Interviewer: The starting design is a nanobody against a putative bacterial Se/S carrier protein-like domain-containing protein.

Target: MPSPFLHEPTCVVILFSIHFVLKAEKLLKKESITHDVIPVPREISSDCGMAVEFLCRDQERVMDLLRSASIHIAGLYRRKGEGGFCLLSISA

Starting design: EVQLVESGGGLVQAGGSLGLSCSASGLTFSISLMGWYRQAPGKQREFVARIDGDGDAYYADTVKGRFTISRDNAKNTVYLQMNSLKPEDTAVYYCSSTDLRLRQYWGQGTLVTVSS

Structure prediction before any mutation:
Amino acid sequence: MPSPFLHEPTCVVILFSIHFVLKAEKLLKKESITHDVIPVPREISSDCGMAVEFLCRDQERVMDLLRSASIHIAGLYRRKGEGGFCLLSISA
Amino acid sequence: EVQLVESGGGLVQAGGSLGLSCSASGLTFSISLMGWYRQAPGKQREFVARIDGDGDAYYADTVKGRFTISRDNAKNTVYLQMNSLKPEDTAVYYCSSTDLRLRQYWGQGTLVTVSS
Repeated sequence: MPSPFLHEPTCVVILFSIHFVLKAEKLLKKESITHDVIPVPREISSDCGMAVEFLCRDQERVMDLLRSASIHIAGLYRRKGEGGFCLLSISA
Repeated sequence: EVQLVESGGGLVQAGGSLGLSCSASGLTFSISLMGWYRQAPGKQREFVARIDGDGDAYYADTVKGRFTISRDNAKNTVYLQMNSLKPEDTAVYYCSSTDLRLRQYWGQGTLVTVSS
């Protein structure tokens, strides 16, 4: 599948359930924010699950939308090349 | 095993400055989210500052402009420079580390007392 992110840095947010992932997806679609729903990377969790990937430059918009909708995050990560991640934020 | 060891606490006059450090071992420091929290007597532990592996920092409103968090990945050490100290900054300061799996680790704490 071609990447919707071109060559820009991406961020991954982990949510507490598939229900919240689908809710987040609807919000991001409504706001025309480029995103993808992906399996949770193995570097982050050994459990099965889905996560939301988006452009890091949209980080503040995305976090504001999730907060406004009362969607709590488990963690926010920046994807680094070759399967690496950096943890940026956790739930307040 | 993960170990976080704070140092640099002490007694300082209001308006003064103090630098804290936290040495980390047993973790992949460069990708961990590092932070400082504090707990005053009779209060809940509260967030002070955090710094991610890329060096981007975030602060509680009560300390913005006065405190600076930084990290040295070569030394596995995170720092908190505290300027313009006030008596309400008196607390035990704790170093914190959060890994990619969201496991959180704590140091023993170092006491900072700010006298008027």

Numbering residues sequentially along each chain, how does it sit?

Designer: The structures and binding effects I describe are all computed, and none is measured. The nanobody lies mainly against strands near the target's C-terminus. In CDR1, L33 rests on target L87, L88 and S89. In CDR2, R50 hydrogen-bonds to target S89, D52 touches L88, and D54 forms salt bridges with R78 and K80. In CDR3, T98, L100 and L102 gather around target L87, with L100 also reaching Y77 and F85, and L102 reaching A74 and G75. Binder R101 meets a target loop at I44 and S45.

Interviewer: Each design is made from the best design so far and compared with it. Binder R50 has that hydrogen bond to target S89. Is predicted binding better after R50L, or not?

Designer: It's far worse, and no reliable pose emerges. Leucine's side chain cannot hydrogen-bond, which may contribute, though one bond hardly explains so large a fall.

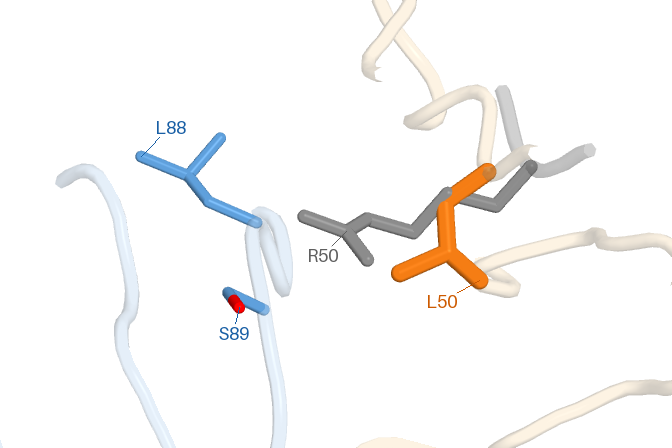
R50L beside target L88 and S89, with the old side chain gray, the new one orange and target residues blue. In every panel, a dashed line is a polar contact in that particular model; only those that persist from model to model count as bonds in the text.

Interviewer: Binder G53 grazes target C86. L100 lies against Y77, F85 and L87, with a backbone hydrogen bond to Y77. What do G53R and L100F together do to predicted affinity?

Designer: They reduce it sharply, leaving the placement uncertain. Both add bulk near the target's strands, so crowding is plausible, but either could be responsible.

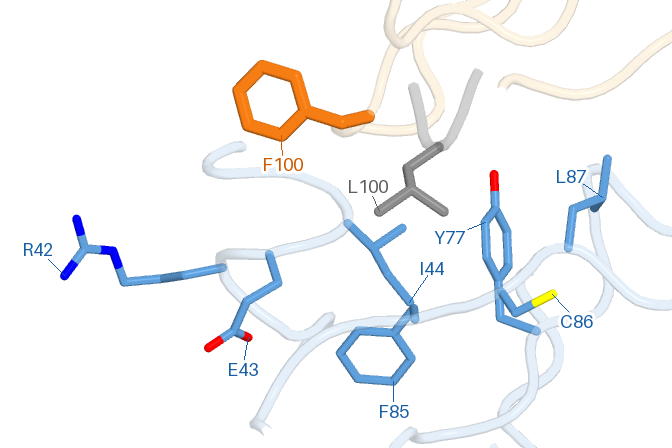
L100F with target I44, Y77, F85 and L87.

Interviewer: Binder L33 covers target L87 through S89, and T98 touches L87. Does a design with L33F and T98I gain or lose affinity?

Designer: It is predicted to lose a great deal, and has no dependable pose. Both replacements are hydrophobic but larger, so I suspect the space around target L87 is limited.

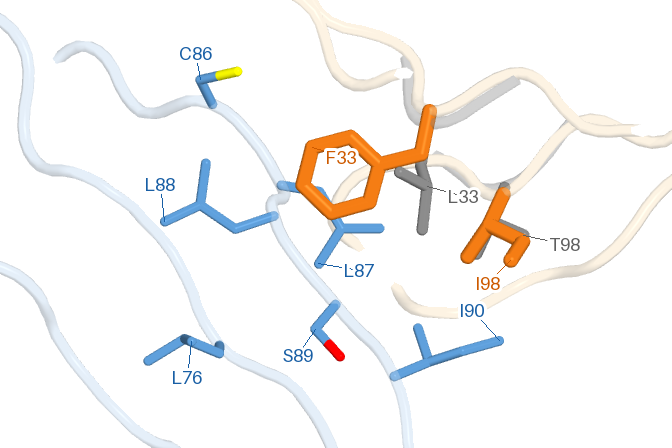
L33F and T98I, laid onto the earlier design's pose, near target L87, L88 and S89.

Interviewer: Binder T98 and L100 share target L87, and L100 also has Y77 and F85. What is the expected outcome of T98N with L100Y?

Designer: Binding is likely much impaired, with no clear way to dock. Asparagine puts a polar amide beside a leucine, and tyrosine is another ring at position 100. Either might disrupt the hydrophobic cluster.

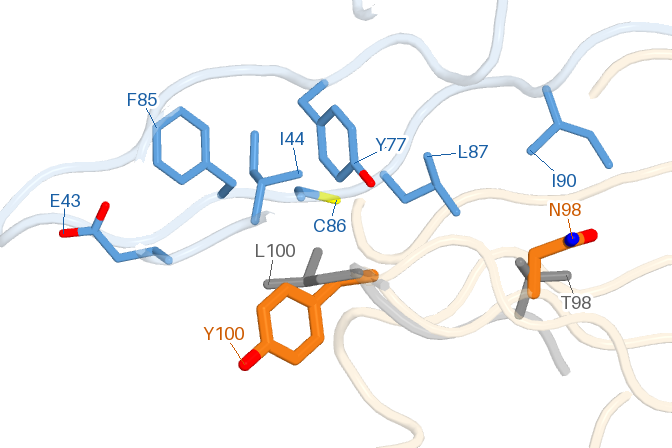
L100Y and T98N with target Y77, F85 and L87.

Interviewer: Binder I31, in CDR1, only brushes target F85, C86 and L87. Would skipping I31T mean missing a better binder?

Designer: Yes, it is predicted to bind better, and becomes the best design so far. T31 makes a backbone-to-backbone hydrogen bond with target L87, while binder R101 gains one to the backbone of target E43. Backbone bonding needs no particular side chain, so my inference is that the smaller, more polar threonine helps the loop settle against the strand.

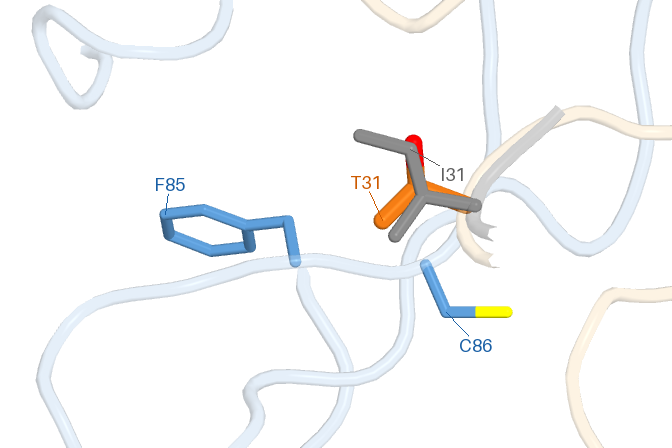
I31T beside target F85 and C86.

Interviewer: With T31 in place, binder L33 contacts target L87 through I90. Which direction does predicted binding move with L33P?

Designer: Steeply downward, and the pose becomes unreliable. Proline has less reach than leucine and restricts the backbone, so it could both remove packing and distort CDR1.

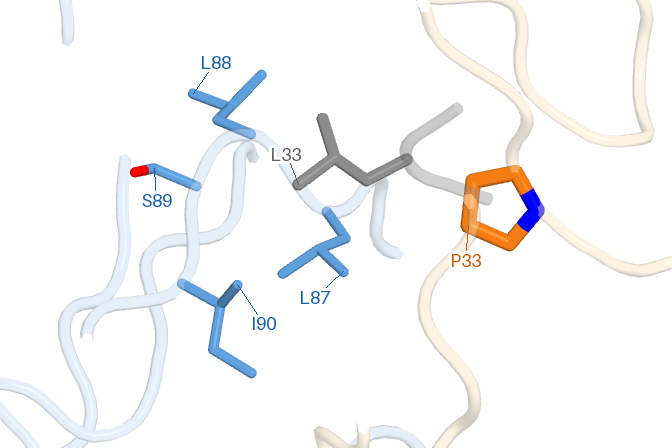
L33P with target L87, L88, S89 and I90.

Interviewer: Take L33F, on that same stretch, with D54N, at the aspartate that pairs with target R78 and K80. Is modelled binding better?

Designer: No, it's much worse, without a convincing pose. Neutral asparagine cannot make those salt bridges. But L33F also appeared in an earlier design that fared badly, so I can't pin this on charge.

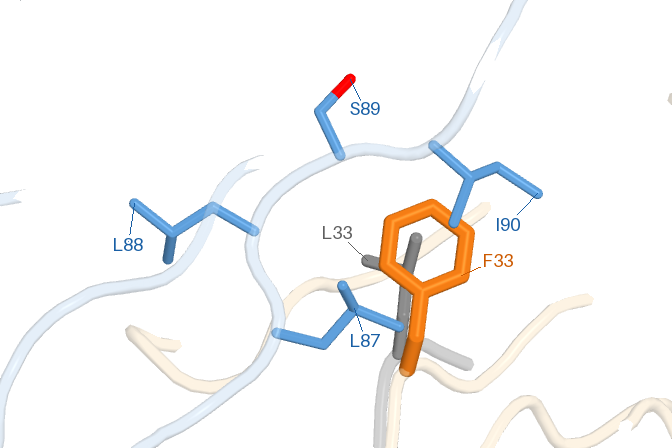
L33F against target L87 through I90.

Interviewer: Binder D54 bridges to target R78 and K80, while Y58, also in CDR2, has no consistent target contact. What do D54Y and Y58N do to predicted affinity?

Designer: They raise it, and both carry forward. Y54 lies against target R78, C86 and L88, and binder T31 picks up target F85. N58 still makes no lasting contact. The salt bridges from position 54 go, as does one between binder D56 and target R78. A ring covering nonpolar surface and the arginine side chain may be worth more than exposed charge pairs, though Y58N could contribute indirectly.

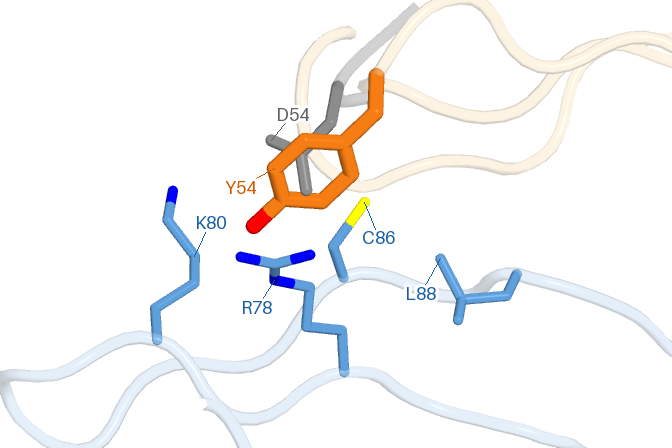
D54Y among target R78, K80, C86 and L88.

Interviewer: Binder D52 touches target L88, and Y54 now covers R78, C86 and L88. Do D52N and Y54K together gain or lose affinity?

Designer: They lose heavily in the prediction, and no pose is trustworthy. Lysine removes the ring and brings positive charge near target R78 and K80. That is a plausible cause, but this design doesn't separate the mutations.

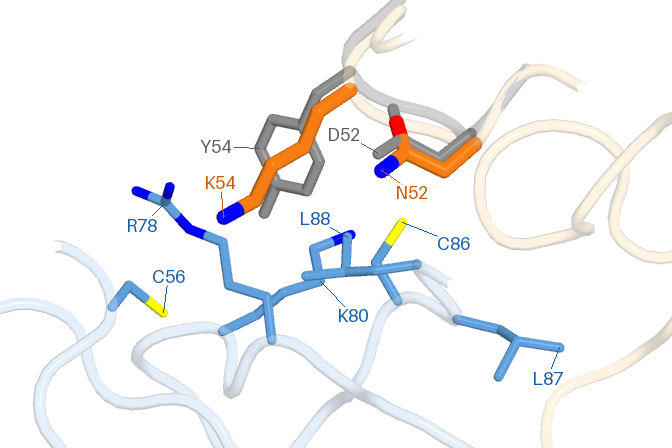
Y54K and D52N, laid onto the earlier design's pose, near target R78, K80, C86 and L88.

Interviewer: Binder T31 touches target F85 and bonds to L87's backbone, while Y54 sits on R78, C86 and L88. What do you expect from T31W with Y54E?

Designer: Binding is likely far weaker, with the placement unresolved. Glutamate could in principle pair with the target's positive residues, but it gives up the ring, and tryptophan may be too large for position 31.

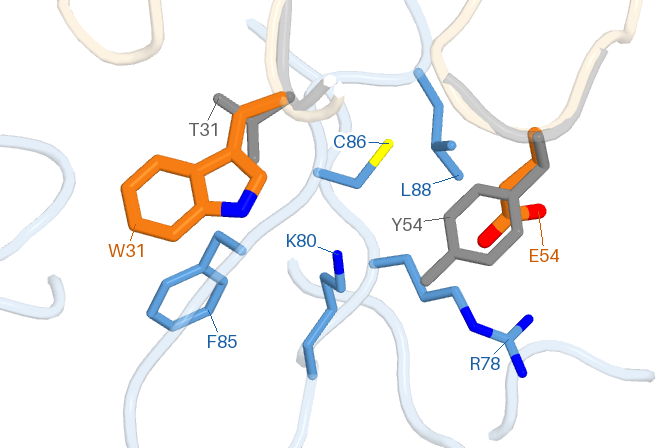
Y54E and T31W with target R78, K80, F85, C86 and L88.

Interviewer: Binder L33 still spans target L87 through I90. Would leaving out L33Y cost us a better binder?

Designer: No, predicted binding declines severely and no firm pose remains. With only one mutation here, this is more direct evidence that an aromatic ring fits poorly in leucine's place.

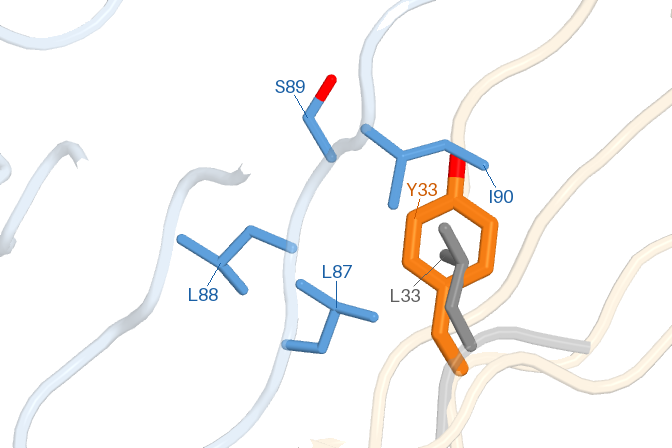
L33Y beside target L87 through I90.

Interviewer: Now take L33I, at that same contact, with D52Y, at the residue touching target L88. Which way does computed binding move?

Designer: A long way down, with no credible pose. Isoleucine matches leucine's size but branches closer to the backbone, so shape may matter. Tyrosine could equally be crowding target L88.

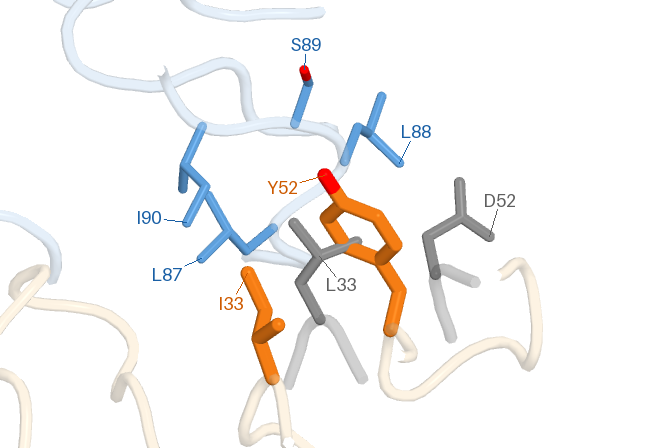
L33I and D52Y near target L87 through I90.

Interviewer: Binder L33 has its usual neighbors, target L87 through I90, and R101 now hydrogen-bonds to the backbone of target R42 and E43. Is predicted binding better after L33V with R101Y?

Designer: No, it's far worse. V33 reaches only target L87. Y101 rests on E43 and S45 without arginine's hydrogen bonds, and binder T31 loses target F85. Valine seems too short to cover the strand, though the tyrosine may share the blame.

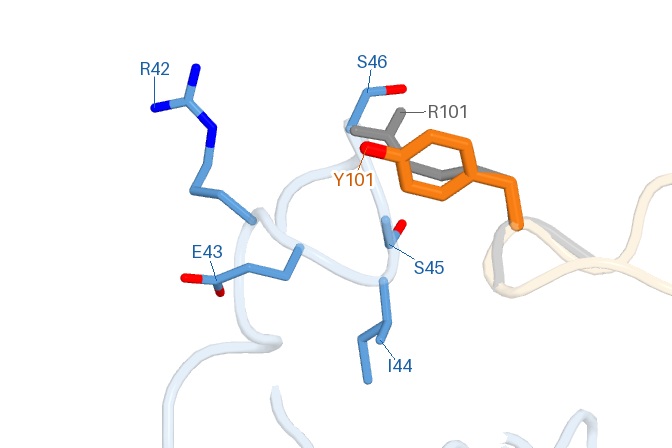
R101Y beside the target loop from R42 to S46.

Interviewer: What does R101Y do to predicted affinity when paired with T31L? Again it replaces the arginine bonded to target R42 and E43, while T31 holds F85 and L87.

Designer: The pair reduces it. L31 keeps the backbone bond to target L87 but touches K80 and C86 instead of F85. Y101 hydrogen-bonds to R42's backbone and lies against I44 and S45. These contacts don't clearly explain the loss. The drop is smaller than with L33V and R101Y, which suggests position 33 is the more sensitive of the two CDR1 sites.

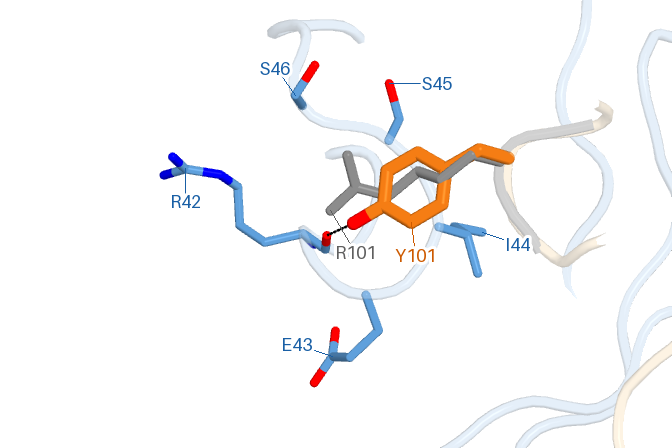
R101Y with target R42, E43, I44 and S45.

Interviewer: Binder D52 rests on target L88, and R101 bonds to the backbone of R42 and E43. Does D52N with R101V gain or lose affinity?

Designer: It gains in the prediction, and is now the best design so far. N52 keeps touching target L88 and adds a hydrogen bond to its backbone. V101 trades arginine's bonds for a hydrophobic contact with I44. Binder T31 gains target C86, while L33 loses L88. Asparagine can donate a hydrogen bond where aspartate cannot, and valine suits an isoleucine neighbor, so either may help. The result also points to Y54K as the likelier problem in the earlier D52N design.

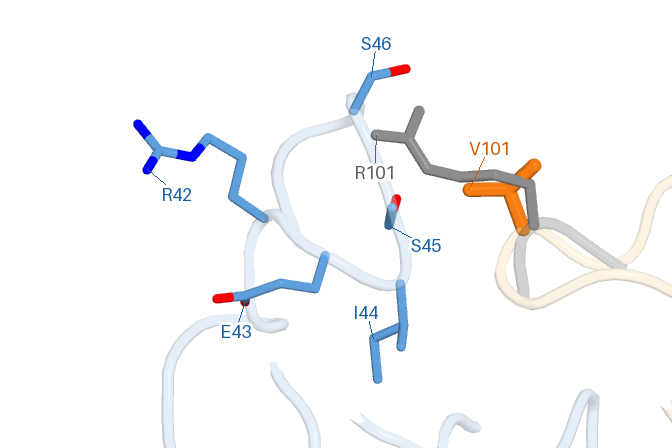
R101V next to target I44 and the surrounding loop.

Interviewer: In CDR3, binder D99 just skims target L87. L100 contacts Y77, F85, C86 and L87, with its backbone bond to Y77. What is the expected outcome of D99E with L100V?

Designer: Binding is likely impaired. E99 remains peripheral. V100 keeps the Y77 bond and its contacts with Y77 and F85, and gains I44, but loses C86 and L87. Binder V101 also loses target I44. The shorter side chain probably leaves the cluster less well filled, though D99E could play a part.

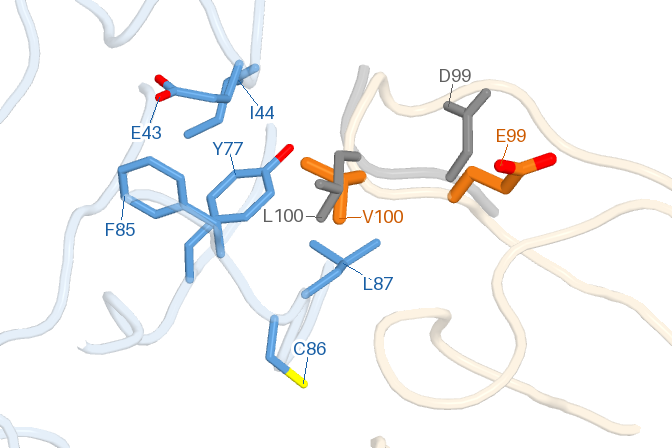
L100V and D99E with target I44, Y77, F85, C86 and L87.

Interviewer: Binder R50 now has only a glancing contact with target I90, while Y54 covers R78, C86 and L88. Would passing over R50I with Y54G mean missing a better binder?

Designer: No, predicted binding falls a long way and the pose is undetermined. Glycine removes all of the ring's packing. R50L alone was also very damaging, so the arginine may matter in ways its contacts don't show.

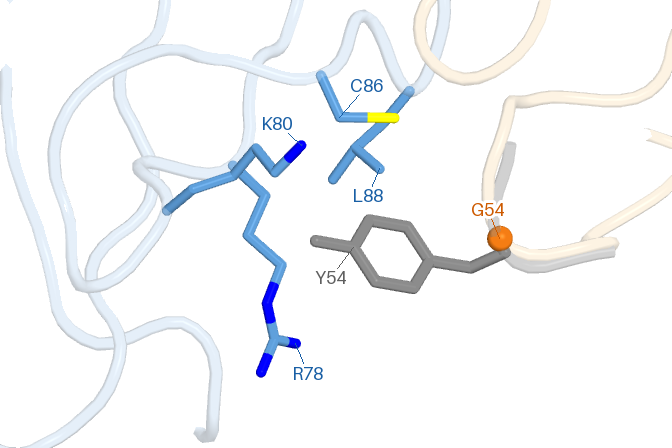
Y54G, laid onto the earlier design's pose, with target R78, K80, C86 and L88.

Interviewer: Which design is best overall?

Designer: The one carrying I31T, D52N, D54Y, Y58N and R101V. It is predicted to bind far better than the start, and its interface is modelled with confidence.

Final design: EVQLVESGGGLVQAGGSLGLSCSASGLTFSTSLMGWYRQAPGKQREFVARINGYGDANYADTVKGRFTISRDNAKNTVYLQMNSLKPEDTAVYYCSSTDLVLRQYWGQGTLVTVSS

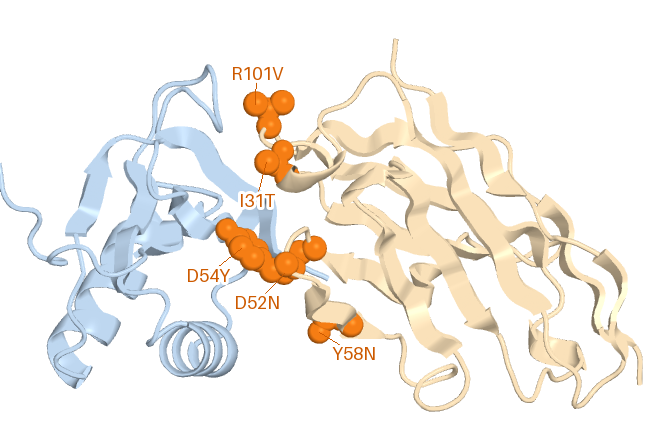
The final complex, with the target pale blue, the binder pale orange and the side chains that differ from the start as orange spheres.

Interviewer: What does this target want from a binder?

Designer: The predictions favor close packing along target F85 to I90, centered on L87, together with hydrogen bonds to that strand's backbone. At binder position 31 they favor a small threonine, with its backbone bonded to target L87. They favor leucine at 33 and 100, with T98 and L102 completing the cluster, although L102 is never varied. On the flanks they favor asparagine at 52 for target L88's backbone, tyrosine at 54 across R78, C86 and L88, and compact valine at 101 against I44. Each of those three arrives with a second mutation, so individual credit is uncertain.

The predictions argue against proline or tyrosine at binder position 33, and against replacing R50 with leucine. With less certainty, because the mutations come in pairs, they disfavor other changes at 33, rings or a shorter side chain at 100, bulk at 31, and giving up the ring at 54.